# Substitutions in an antibody Fv modelled against the protease Prp

The site on ribosomal processing cysteine protease Prp from Heliobacteriaceae posed a mixed chemical problem. Charged and hydrophobic side chains lay close together on its strands and C-terminal tail, so a binder had to cover nonpolar surface while compensating any polar groups it removed from water. All structures and binding outcomes here are computational predictions, not measurements, and only experiments could confirm them.

Target sequence: MVKVTVYVDERQRILGFQALGHAGAAPRGQDVVCAGVSALTLSAVNGLEHFLGAEATEVSAPKPGNLSCLLRDPLAPEAAQTAQIILETMVLGLQQIAEVYPPFLHVEKRRCVPC

Starting Fv: VH: QVQLPESGPRLVKPSETLSLTCSVSGEPVDSPDSEWTWIRQHPGKGLEWIGNILLPTLKKYSPSLKTRLTISIDTSKNQFYLRLNSATAADTAVYYCARSPTVPLSPDYDDYVMDVWGQGTTVTVSS VL: DIVMTQSPLSLPVTPGEPASISCRSSQSLLNSDGYTYLDWYLQKPGQSPQLLIYLVSKRFSGVPDRFSGSGSGTYFTLKISRVEAEDVGVYYCMQSVQGPLTFGQGTKVEIK

Predicted complex (target, then binder):
């Protein structure tokens, strides 16, 4: 099962995410979900870098199938709005995959303390 | 199950850097479910929150300490750290590390603030 | 910063009798998500703090039902229906509605 955790603040704005289990040799049936998750998460990371610059995020991939991306604080108001649009679009896509393929993808939002 | 022993020097000279380590066992320090927390307890006073870290980069610092404070994670050692520069006598305290679970936004909402604590380590800042 | 003020600071008790501790916050602990982020901790002599109550009134796992929390907005109460000898220590309220996280001064409960 691929797991994506989306971190939010007290206003439910997205601070970042972590994706686990989306890479490597997946069993048949799950490999389509892994490819979809990889495409959505990497596109979000690439979009954040392209529109806001590499300094807007902290990206970590310590091993295959473990990707984290956290927004650096503070962002200017325009940059913060752009980041939310990109990340919310990623989450909508991930939620759609999870709805169609429930055994293979879990997406959840978590409030950070203190947010 | 989860254990959080603190370690570091017990005596720090004024103006030097206070450095502490929390060794995490029973859970990965990069767990998506947990923030890692430093709290201190001053002599004759209560508890004071110092800061949190979630994953290597999401850091939250007490405003009163922010300019002197660094919290970091080492995933290979499963540890997180406290550095407090320019120590003064006001930094004399018992220092605790703690786990603060992140809270799911599901229909069955649970919020567990600092559900696991280390045993504490006493740091004295004195000439 | 949200200031947390406990009363009393010292509470001598007789075993078997009820005890009550109040906590006031300088501003509302109600968050925009509809939850109130007020917690209670107990630090027994020689021990680290331990969570008792979270979200005003929810008992943490393993906490006896003689402990109950109540309140809303800026005023909160921890009650012990019948104090036992093991309940001695310092009780702290804490808010996690916004940073910095802040604690009350503590209430020392001891057998008289």
């Amino acid at each position: 099962m691929v797991k994506v955790t989306v971190y939010v603040d007290e206003r439910q704005r997205i601070l970042g995410f972590q994706a686990l289990g989306h890479a490597g040799a997946a069993p048949r049936g799950q490999d389509v979900v892994c490819a979809g998750v990889s495409a959505l998460t990497l596109s979000a990371v690439n979009g954040l870098e392209h529109f806001l610059g590499a300094e807007a995020t902290e990206v970590s991939a310590p091993k295959p199938g473990n990707l984290s991306c956290l927004l650096r604080d503070p962002l200017a108001p325009e940059a913060a709005q752009t980041a939310q649009i990109i990340l919310e679009t990623m989450v909508l896509g991930l939620q759609q995959i999870a709805e169609v393929y429930p055994p293979f993808l879990h997406v959840e939002k978590r409030r950070c303390v203190p947010c | 199950q989860v254990q959080l022993p603190e370690s570091g020097p017990r005596l720090v000279k004024p103006s030097e850097t206070l450095s502490l380590t929390c060794s995490v066992s029973g859970e990965p320090v990069d767990s998506p479910d947990s923030e890692w927390t430093w709290i201190r307890q001053h002599p004759g006073k209560g508890l004071e929150w110092i800061g949190n870290i979630l994953l290597p980069t999401l850091k939250k610092y007490s405003p009163s300490l922010k300019t002197r404070l660094t919290i970091s994670i080492d995933t290979s050692k499963n540890q997180f750290y406290l550095r407090l520069n320019s120590a003064t006598a006001a930094d004399t305290a018992v220092y605790y590390c703690a786990r603060s679970p992140t809270v799911p936004l599901s229909p069955d909402y649970d919020d567990y603030v600092m559900d696991v604590w280390g045993q504490g380590t006493t740091v004295t800042v004195s000439s | 910063d949200i200031v947390m003020t406990q009363s009393p600071l010292s509470l001598p008790v007789t075993p078997g009798e009820p005890a009550s501790i109040s906590c006031r916050s300088s501003q509302s602990l109600l968050n925009s998500d509809g939850y109130t982020y007020l917690d209670w901790y107990l630090q027994k002599p020689g021990q680290s703090p331990q969570l008792l109550i979270y979200l005003v009134s929810k008992r943490f796992s393993g906490v006896p039902d003689r402990f109950s929390g109540s309140g809303s907005g800026t005023y909160f109460t921890l009650k012990i229906s019948r104090v036992e000898a093991e309940d001695v220590g310092v009780y702290y309220c804490m808010q996690s509605v916004q940073g910095p996280l802040t604690f009350g001064q503590g209430t020392k409960v001891e057998i008289k």

Binder residues carry the prefix H: (heavy chain) or L: (light chain), and target residues have none. Numbering is sequential along each chain.

## Trial 1. H:Glu35Leu

H:Glu35Leu, in CDR-H1, was strongly favored by the calculation over the starting design and became the running best. The glutamate had rested against Cys112 and Val113 and hydrogen-bonded to the Val113 backbone, whereas leucine kept only the Cys112 contact. H:Asn52 gained a hydrogen bond to the Pro114 backbone, while H:Lys60 and L:Leu101 lost interactions with Val113, and H:Pro32 with Thr5. Removing a carboxylate from beside the largely nonpolar tail may have outweighed these losses.

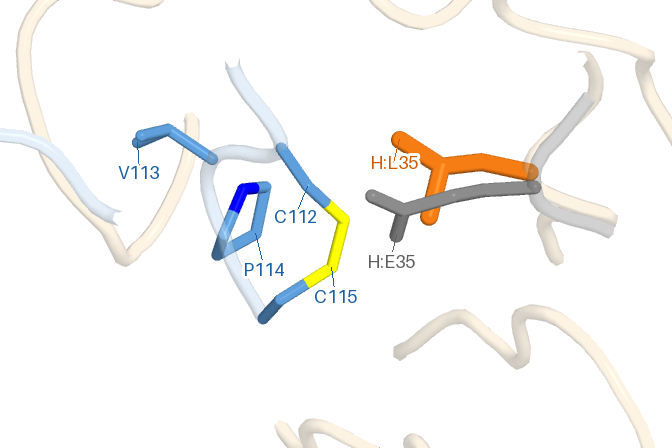
H:Glu35Leu, with the old side chain in gray, the new one in orange, and target residues Cys112, Val113, Pro114 and Cys115 in blue. In every panel, a dashed line is a polar contact in that particular model; some don't hold up in repeat predictions, and the text doesn't count them.

## Trial 2. L:Gly99Leu

L:Gly99Leu, in CDR-L3, was predicted to be severely damaging and was discarded. Glycine had only grazed Val113 and Pro114, and the variant could not be placed reliably on the target. The loop may have lacked room for leucine or needed a backbone conformation accessible mainly to glycine.

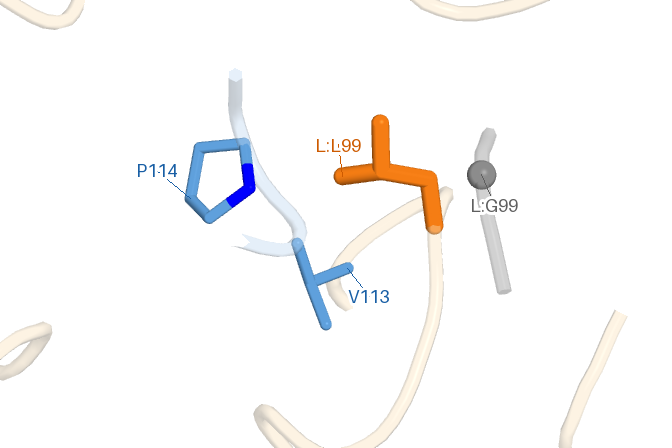
L:Gly99Leu beside target Val113 and Pro114.

## Trial 3. H:Leu58Pro

H:Leu58Pro, in CDR-H2, was strongly disfavored relative to the running best. Leucine had made a hydrophobic contact with Leu70, and no dependable complex emerged with proline. Its shorter reach and constrained backbone could have disturbed both the contact and the loop.

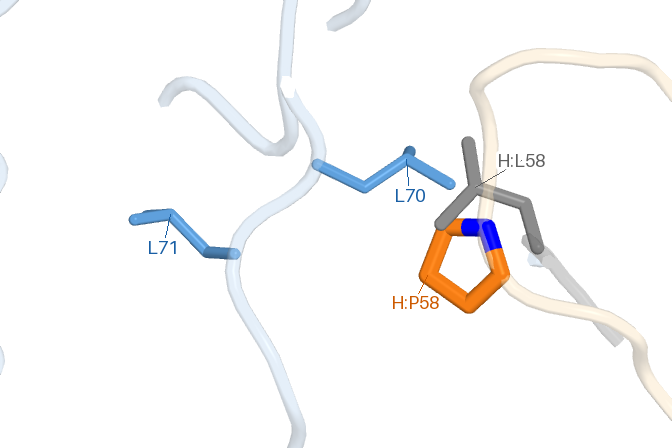
H:Leu58Pro with target Leu70 and Leu71.

## Trial 4. H:Pro32Leu

H:Pro32Leu, in CDR-H1, was heavily disfavored and was not kept. Leucine preserved the backbone hydrogen bond to Tyr7 and the contact with Gln18, and added packing against Tyr7. In CDR-H3, however, H:Pro104 lost its contact with Arg110, as did H:Leu105 with Val8. Proline's compact, rigid ring may have helped seat the wider interface.

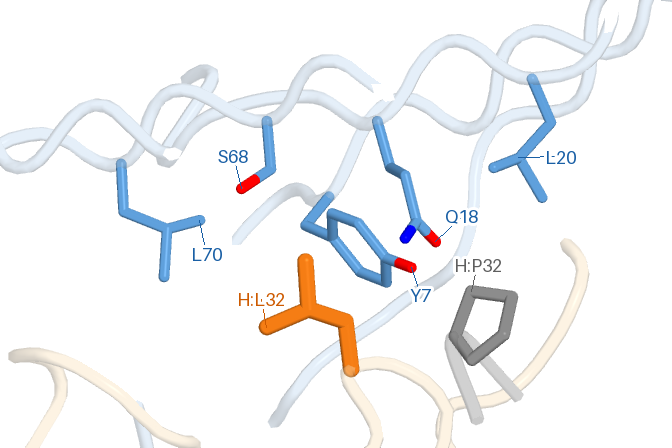
H:Pro32Leu among target Tyr7, Gln18, Leu20 and Leu70.

## Trial 5. H:Asn52Leu/H:Thr57Val

The CDR-H2 pair H:Asn52Leu/H:Thr57Val was predicted to be highly damaging, leaving the running best unchanged. Asparagine had hydrogen-bonded to the Pro114 backbone, and threonine had lain against Glu58. Both replacements removed polar groups, but the resulting binding mode was uncertain and their effects could not be separated.

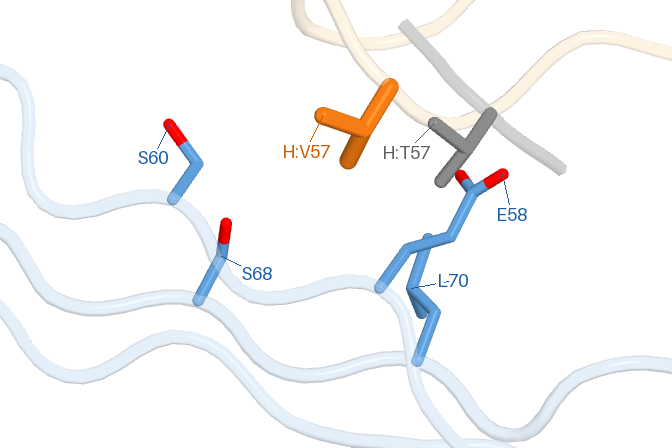
H:Thr57Val near target Glu58, Ser60, Ser68 and Leu70.

## Trial 6. H:Pro32Leu/H:Val103Leu/L:Asp33Gly/L:Tyr37Gln

H:Pro32Leu/H:Val103Leu/L:Asp33Gly/L:Tyr37Gln was strongly disfavored and was dropped. H:Pro32 had engaged Tyr7 and Gln18, and H:Val103 in CDR-H3 had paired its backbone with that of Arg111. In CDR-L1, L:Tyr37 had leaned against the same arginine, with L:Asp33 at its fringe. The variant gave no trustworthy structure. H:Pro32Leu had already been disfavored alone, so the contribution of the others remained unknown.

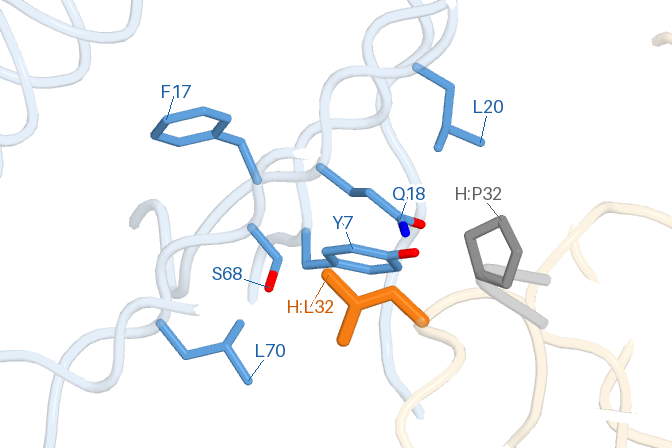
H:Pro32Leu with target Tyr7, Phe17, Gln18 and Leu20.

## Trial 7. H:Asp33Val

H:Asp33Val, in CDR-H1, was predicted to be advantageous and joined H:Glu35Leu in the running best. Aspartate had formed salt bridges with Lys3 and Arg110, while valine retained only the packing against Arg110. The contacts did not explain the gain, although salt bridges do not always repay the cost of desolvating their charges.

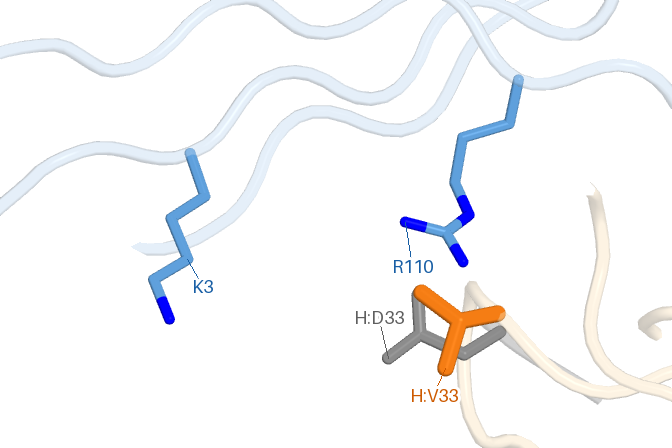
H:Asp33Val beside target Lys3 and Arg110.

## Trial 8. H:Val33Gly/H:Thr102Val/H:Leu105Asp/L:Ser32Gln

H:Val33Gly/H:Thr102Val/H:Leu105Asp/L:Ser32Gln was disfavored by a wide margin and was set aside. H:Gly33 gave up the Arg110 contact. In CDR-H3, H:Val102 touched Arg110 without threonine's hydrogen bonds, and H:Asp105 made no lasting contact where leucine had met Val8 and Lys109. In CDR-L1, L:Gln32 lost serine's hydrogen bond to Gln12.

The binder also shifted, breaking backbone hydrogen bonds to Tyr7 and Arg111. A charge placed beside nonpolar Val8 was one plausible cause, but no substitution was isolated.

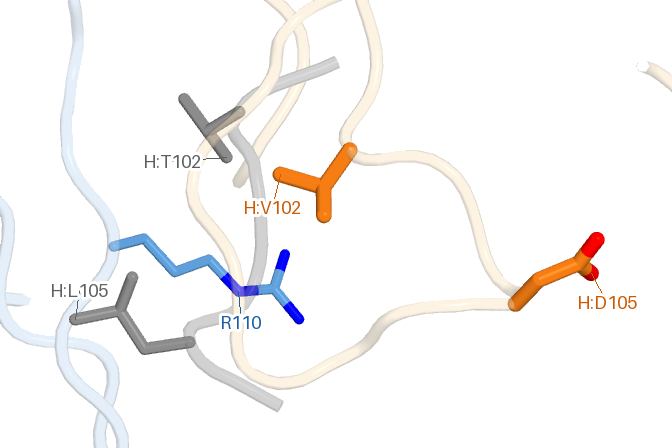
H:Thr102Val/H:Leu105Asp near target Arg110, with the old binder superimposed on the new pose.

## Trial 9. L:Asn31Asp

L:Asn31Asp, in CDR-L1, was predicted to be severely damaging and was not retained. Asparagine had made marginal contact with Glu10 and Arg111, and the variant's position could not be established. Repulsion from Glu10, or loss of the amide's hydrogen-bond donor, may have outweighed any attraction to the arginine.

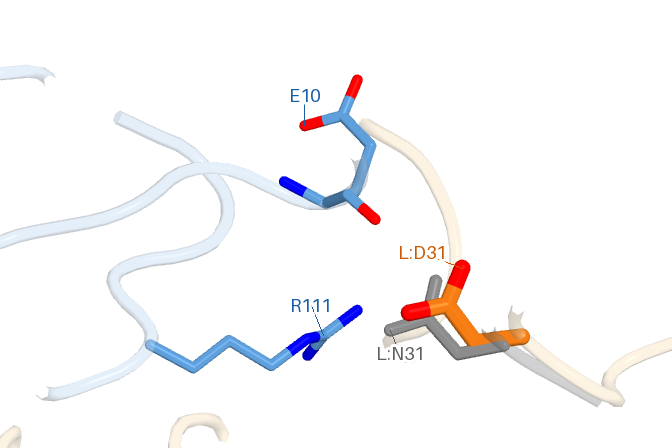
L:Asn31Asp near target Glu10 and Arg111, with the variant superimposed on the earlier pose.

## Trial 10. H:Thr57Val

H:Thr57Val alone was disfavored by the calculation, and the running best stood. Valine kept threonine's contact with Glu58 and also reached Leu70. Because the two side chains are similar in size, the result suggested that a polar group beside Glu58 mattered more than extra hydrophobic packing.

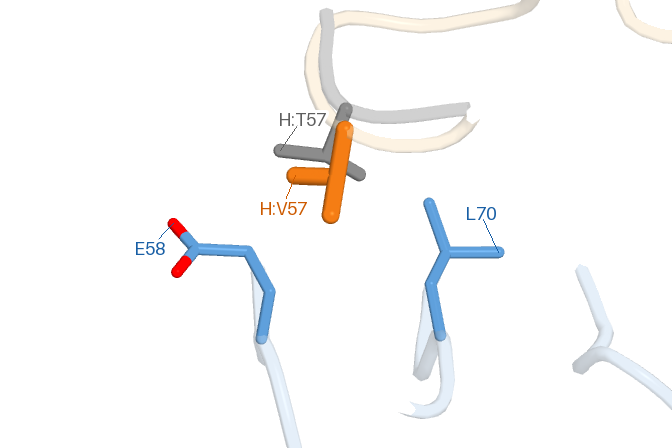
H:Thr57Val with target Glu58 and Leu70.

## Trial 11. H:Asp108Asn/H:Asp110Tyr/H:Asp111Met/L:Tyr37Pro

H:Asp108Asn/H:Asp110Tyr/H:Asp111Met/L:Tyr37Pro was favored, and the whole set entered the running best. The CDR-H3 aspartates had made little or no sustained contact. Now H:Asn108 paired its backbone with that of Lys109, and H:Tyr110 did so with Lys109 and Arg111 while resting against Glu108. H:Met111 only brushed Arg111, as did L:Pro37 where tyrosine had packed.

Nearby, H:Leu105 gained contact with Arg111, and H:Tyr109 with Lys109. H:Pro32 moved its backbone hydrogen bond from Tyr7 to Arg110, while H:Val33 and H:Leu35 lost their packing against Arg110 and Cys112, respectively. Neutral residues may have let the loop lie along the target strand, though no single substitution could be credited.

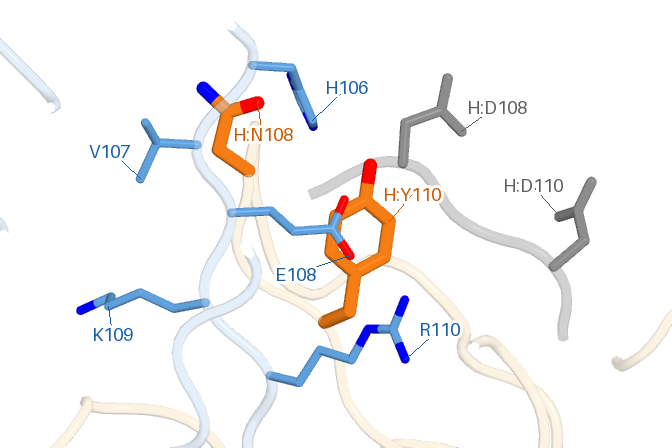
H:Asp108Asn/H:Asp110Tyr along target His106 to Arg110, with the old binder superimposed on the new pose.

## Trial 12. H:Thr57Val

H:Thr57Val, applied to the updated running best, was predicted to be highly damaging and was rejected. Threonine now only skimmed Glu58 and Leu70, yet valine left the complex without a reliable arrangement. This agreed with a preference for polarity, although such light contacts did not account for the size of the effect.

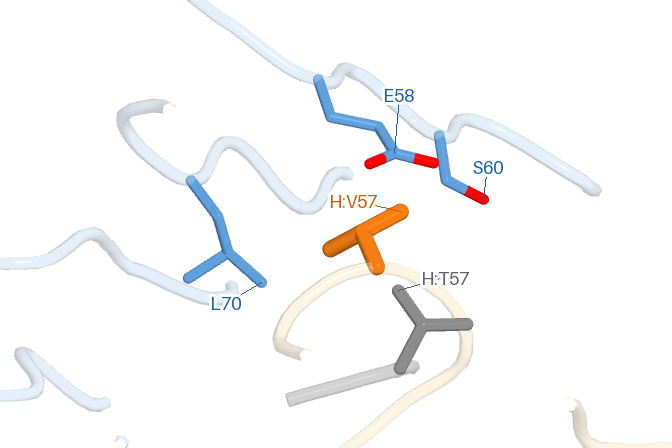
H:Thr57Val beside target Glu58, Ser60 and Leu70.

## Trial 13. H:Val33Asp/H:Thr57His

H:Val33Asp/H:Thr57His was predicted to be advantageous and became the running best. Valine had by then scarcely reached Arg110, and aspartate restored the salt bridges to Lys3 and Arg110. Histidine replaced threonine's glancing contacts with packing against Glu58 and Leu70 and a hydrogen bond to Glu58, as suits a ring that is both flat and polar.

Elsewhere, H:Tyr109 gained a hydrogen bond to Gln12 and H:Tyr112 met Arg111, while L:Asn31 lost its hydrogen bond to that arginine. Either substitution, or both, could have produced the improvement.

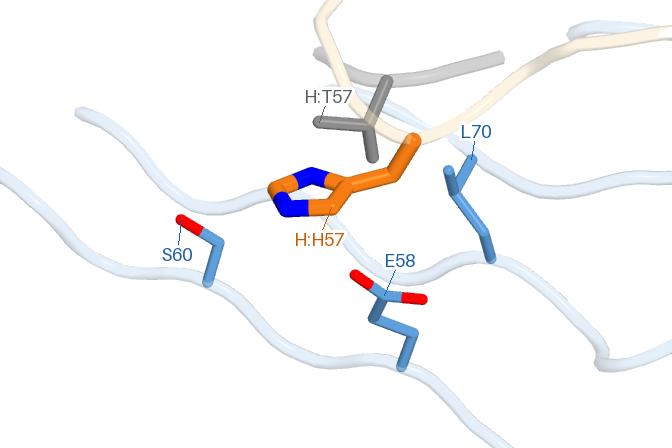
H:Thr57His beside target Glu58, Ser60 and Leu70.

## Trial 14. H:Leu55Asn/H:Asn108Ile/H:Tyr109Ser/L:Gln98Met

H:Leu55Asn/H:Asn108Ile/H:Tyr109Ser/L:Gln98Met was strongly disfavored and was not adopted. H:Leu55 had lain loosely by Tyr7 and Gln18, and L:Gln98 by Val113. H:Asn108 had paired with the Lys109 backbone, while H:Tyr109 had covered Lys109 and Arg111 and hydrogen-bonded to Gln12. Disruption of CDR-H3 was therefore a plausible explanation, but the variant yielded no dependable structure to check it against.

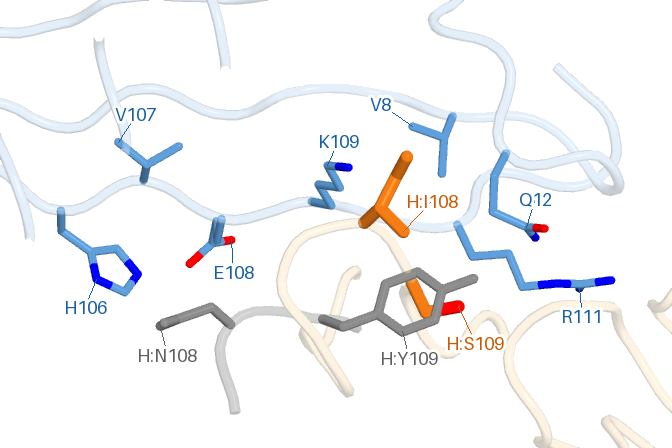
H:Asn108Ile/H:Tyr109Ser near target Gln12, Lys109 and Arg111, with the variant superimposed on the earlier pose.

## The final design and the target's preferences

The best design came from trial 13 and was strongly favored over the start, with a confidently modelled interface. It carried H:Glu35Leu/H:Thr57His/H:Asp108Asn/H:Asp110Tyr/H:Asp111Met/L:Tyr37Pro.

Final Fv: VH: QVQLPESGPRLVKPSETLSLTCSVSGEPVDSPDSLWTWIRQHPGKGLEWIGNILLPHLKKYSPSLKTRLTISIDTSKNQFYLRLNSATAADTAVYYCARSPTVPLSPNYYMYVMDVWGQGTTVTVSS VL: DIVMTQSPLSLPVTPGEPASISCRSSQSLLNSDGYTPLDWYLQKPGQSPQLLIYLVSKRFSGVPDRFSGSGSGTYFTLKISRVEAEDVGVYYCMQSVQGPLTFGQGTKVEIK

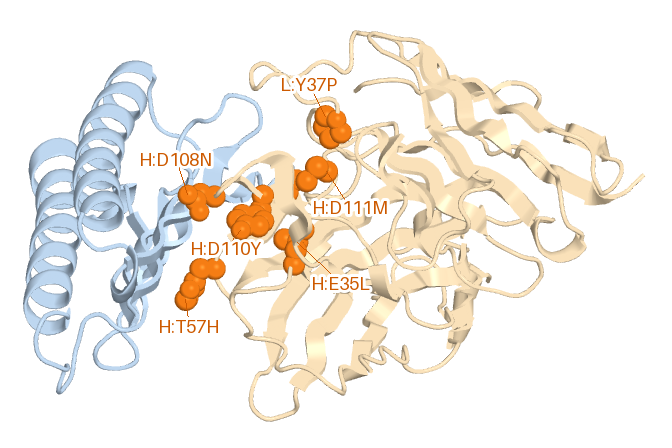
The final complex, with the target in pale blue, the binder in pale orange, and side chains differing from the start as orange spheres.

The predictions favored a CDR-H3 that paired with the backbone of Lys109 and Arg111 through neutral H:Asn108 and H:Tyr110, while H:Leu105, H:Tyr109 and H:Tyr112 covered the strand's long basic side chains. Salt bridges came from other loops, with L:Asp33 meeting Arg111 and H:Asp33 meeting Lys3 and Arg110, although valine had been preferred to the latter aspartate in an earlier setting.

Near the target's tail, the favored design combined nonpolar H:Leu35, packing of H:Trp49 and L:Leu101 against Pro114, and a hydrogen bond from H:Asn52. Around Tyr7, Glu58 and Leu70, it set hydrophobic H:Leu54 and H:Leu58 beside polar H:His57. The calculations argued against leucine in place of L:Gly99 or H:Pro32, proline at H:58, valine at H:57, and a negative charge at L:31 near Glu10.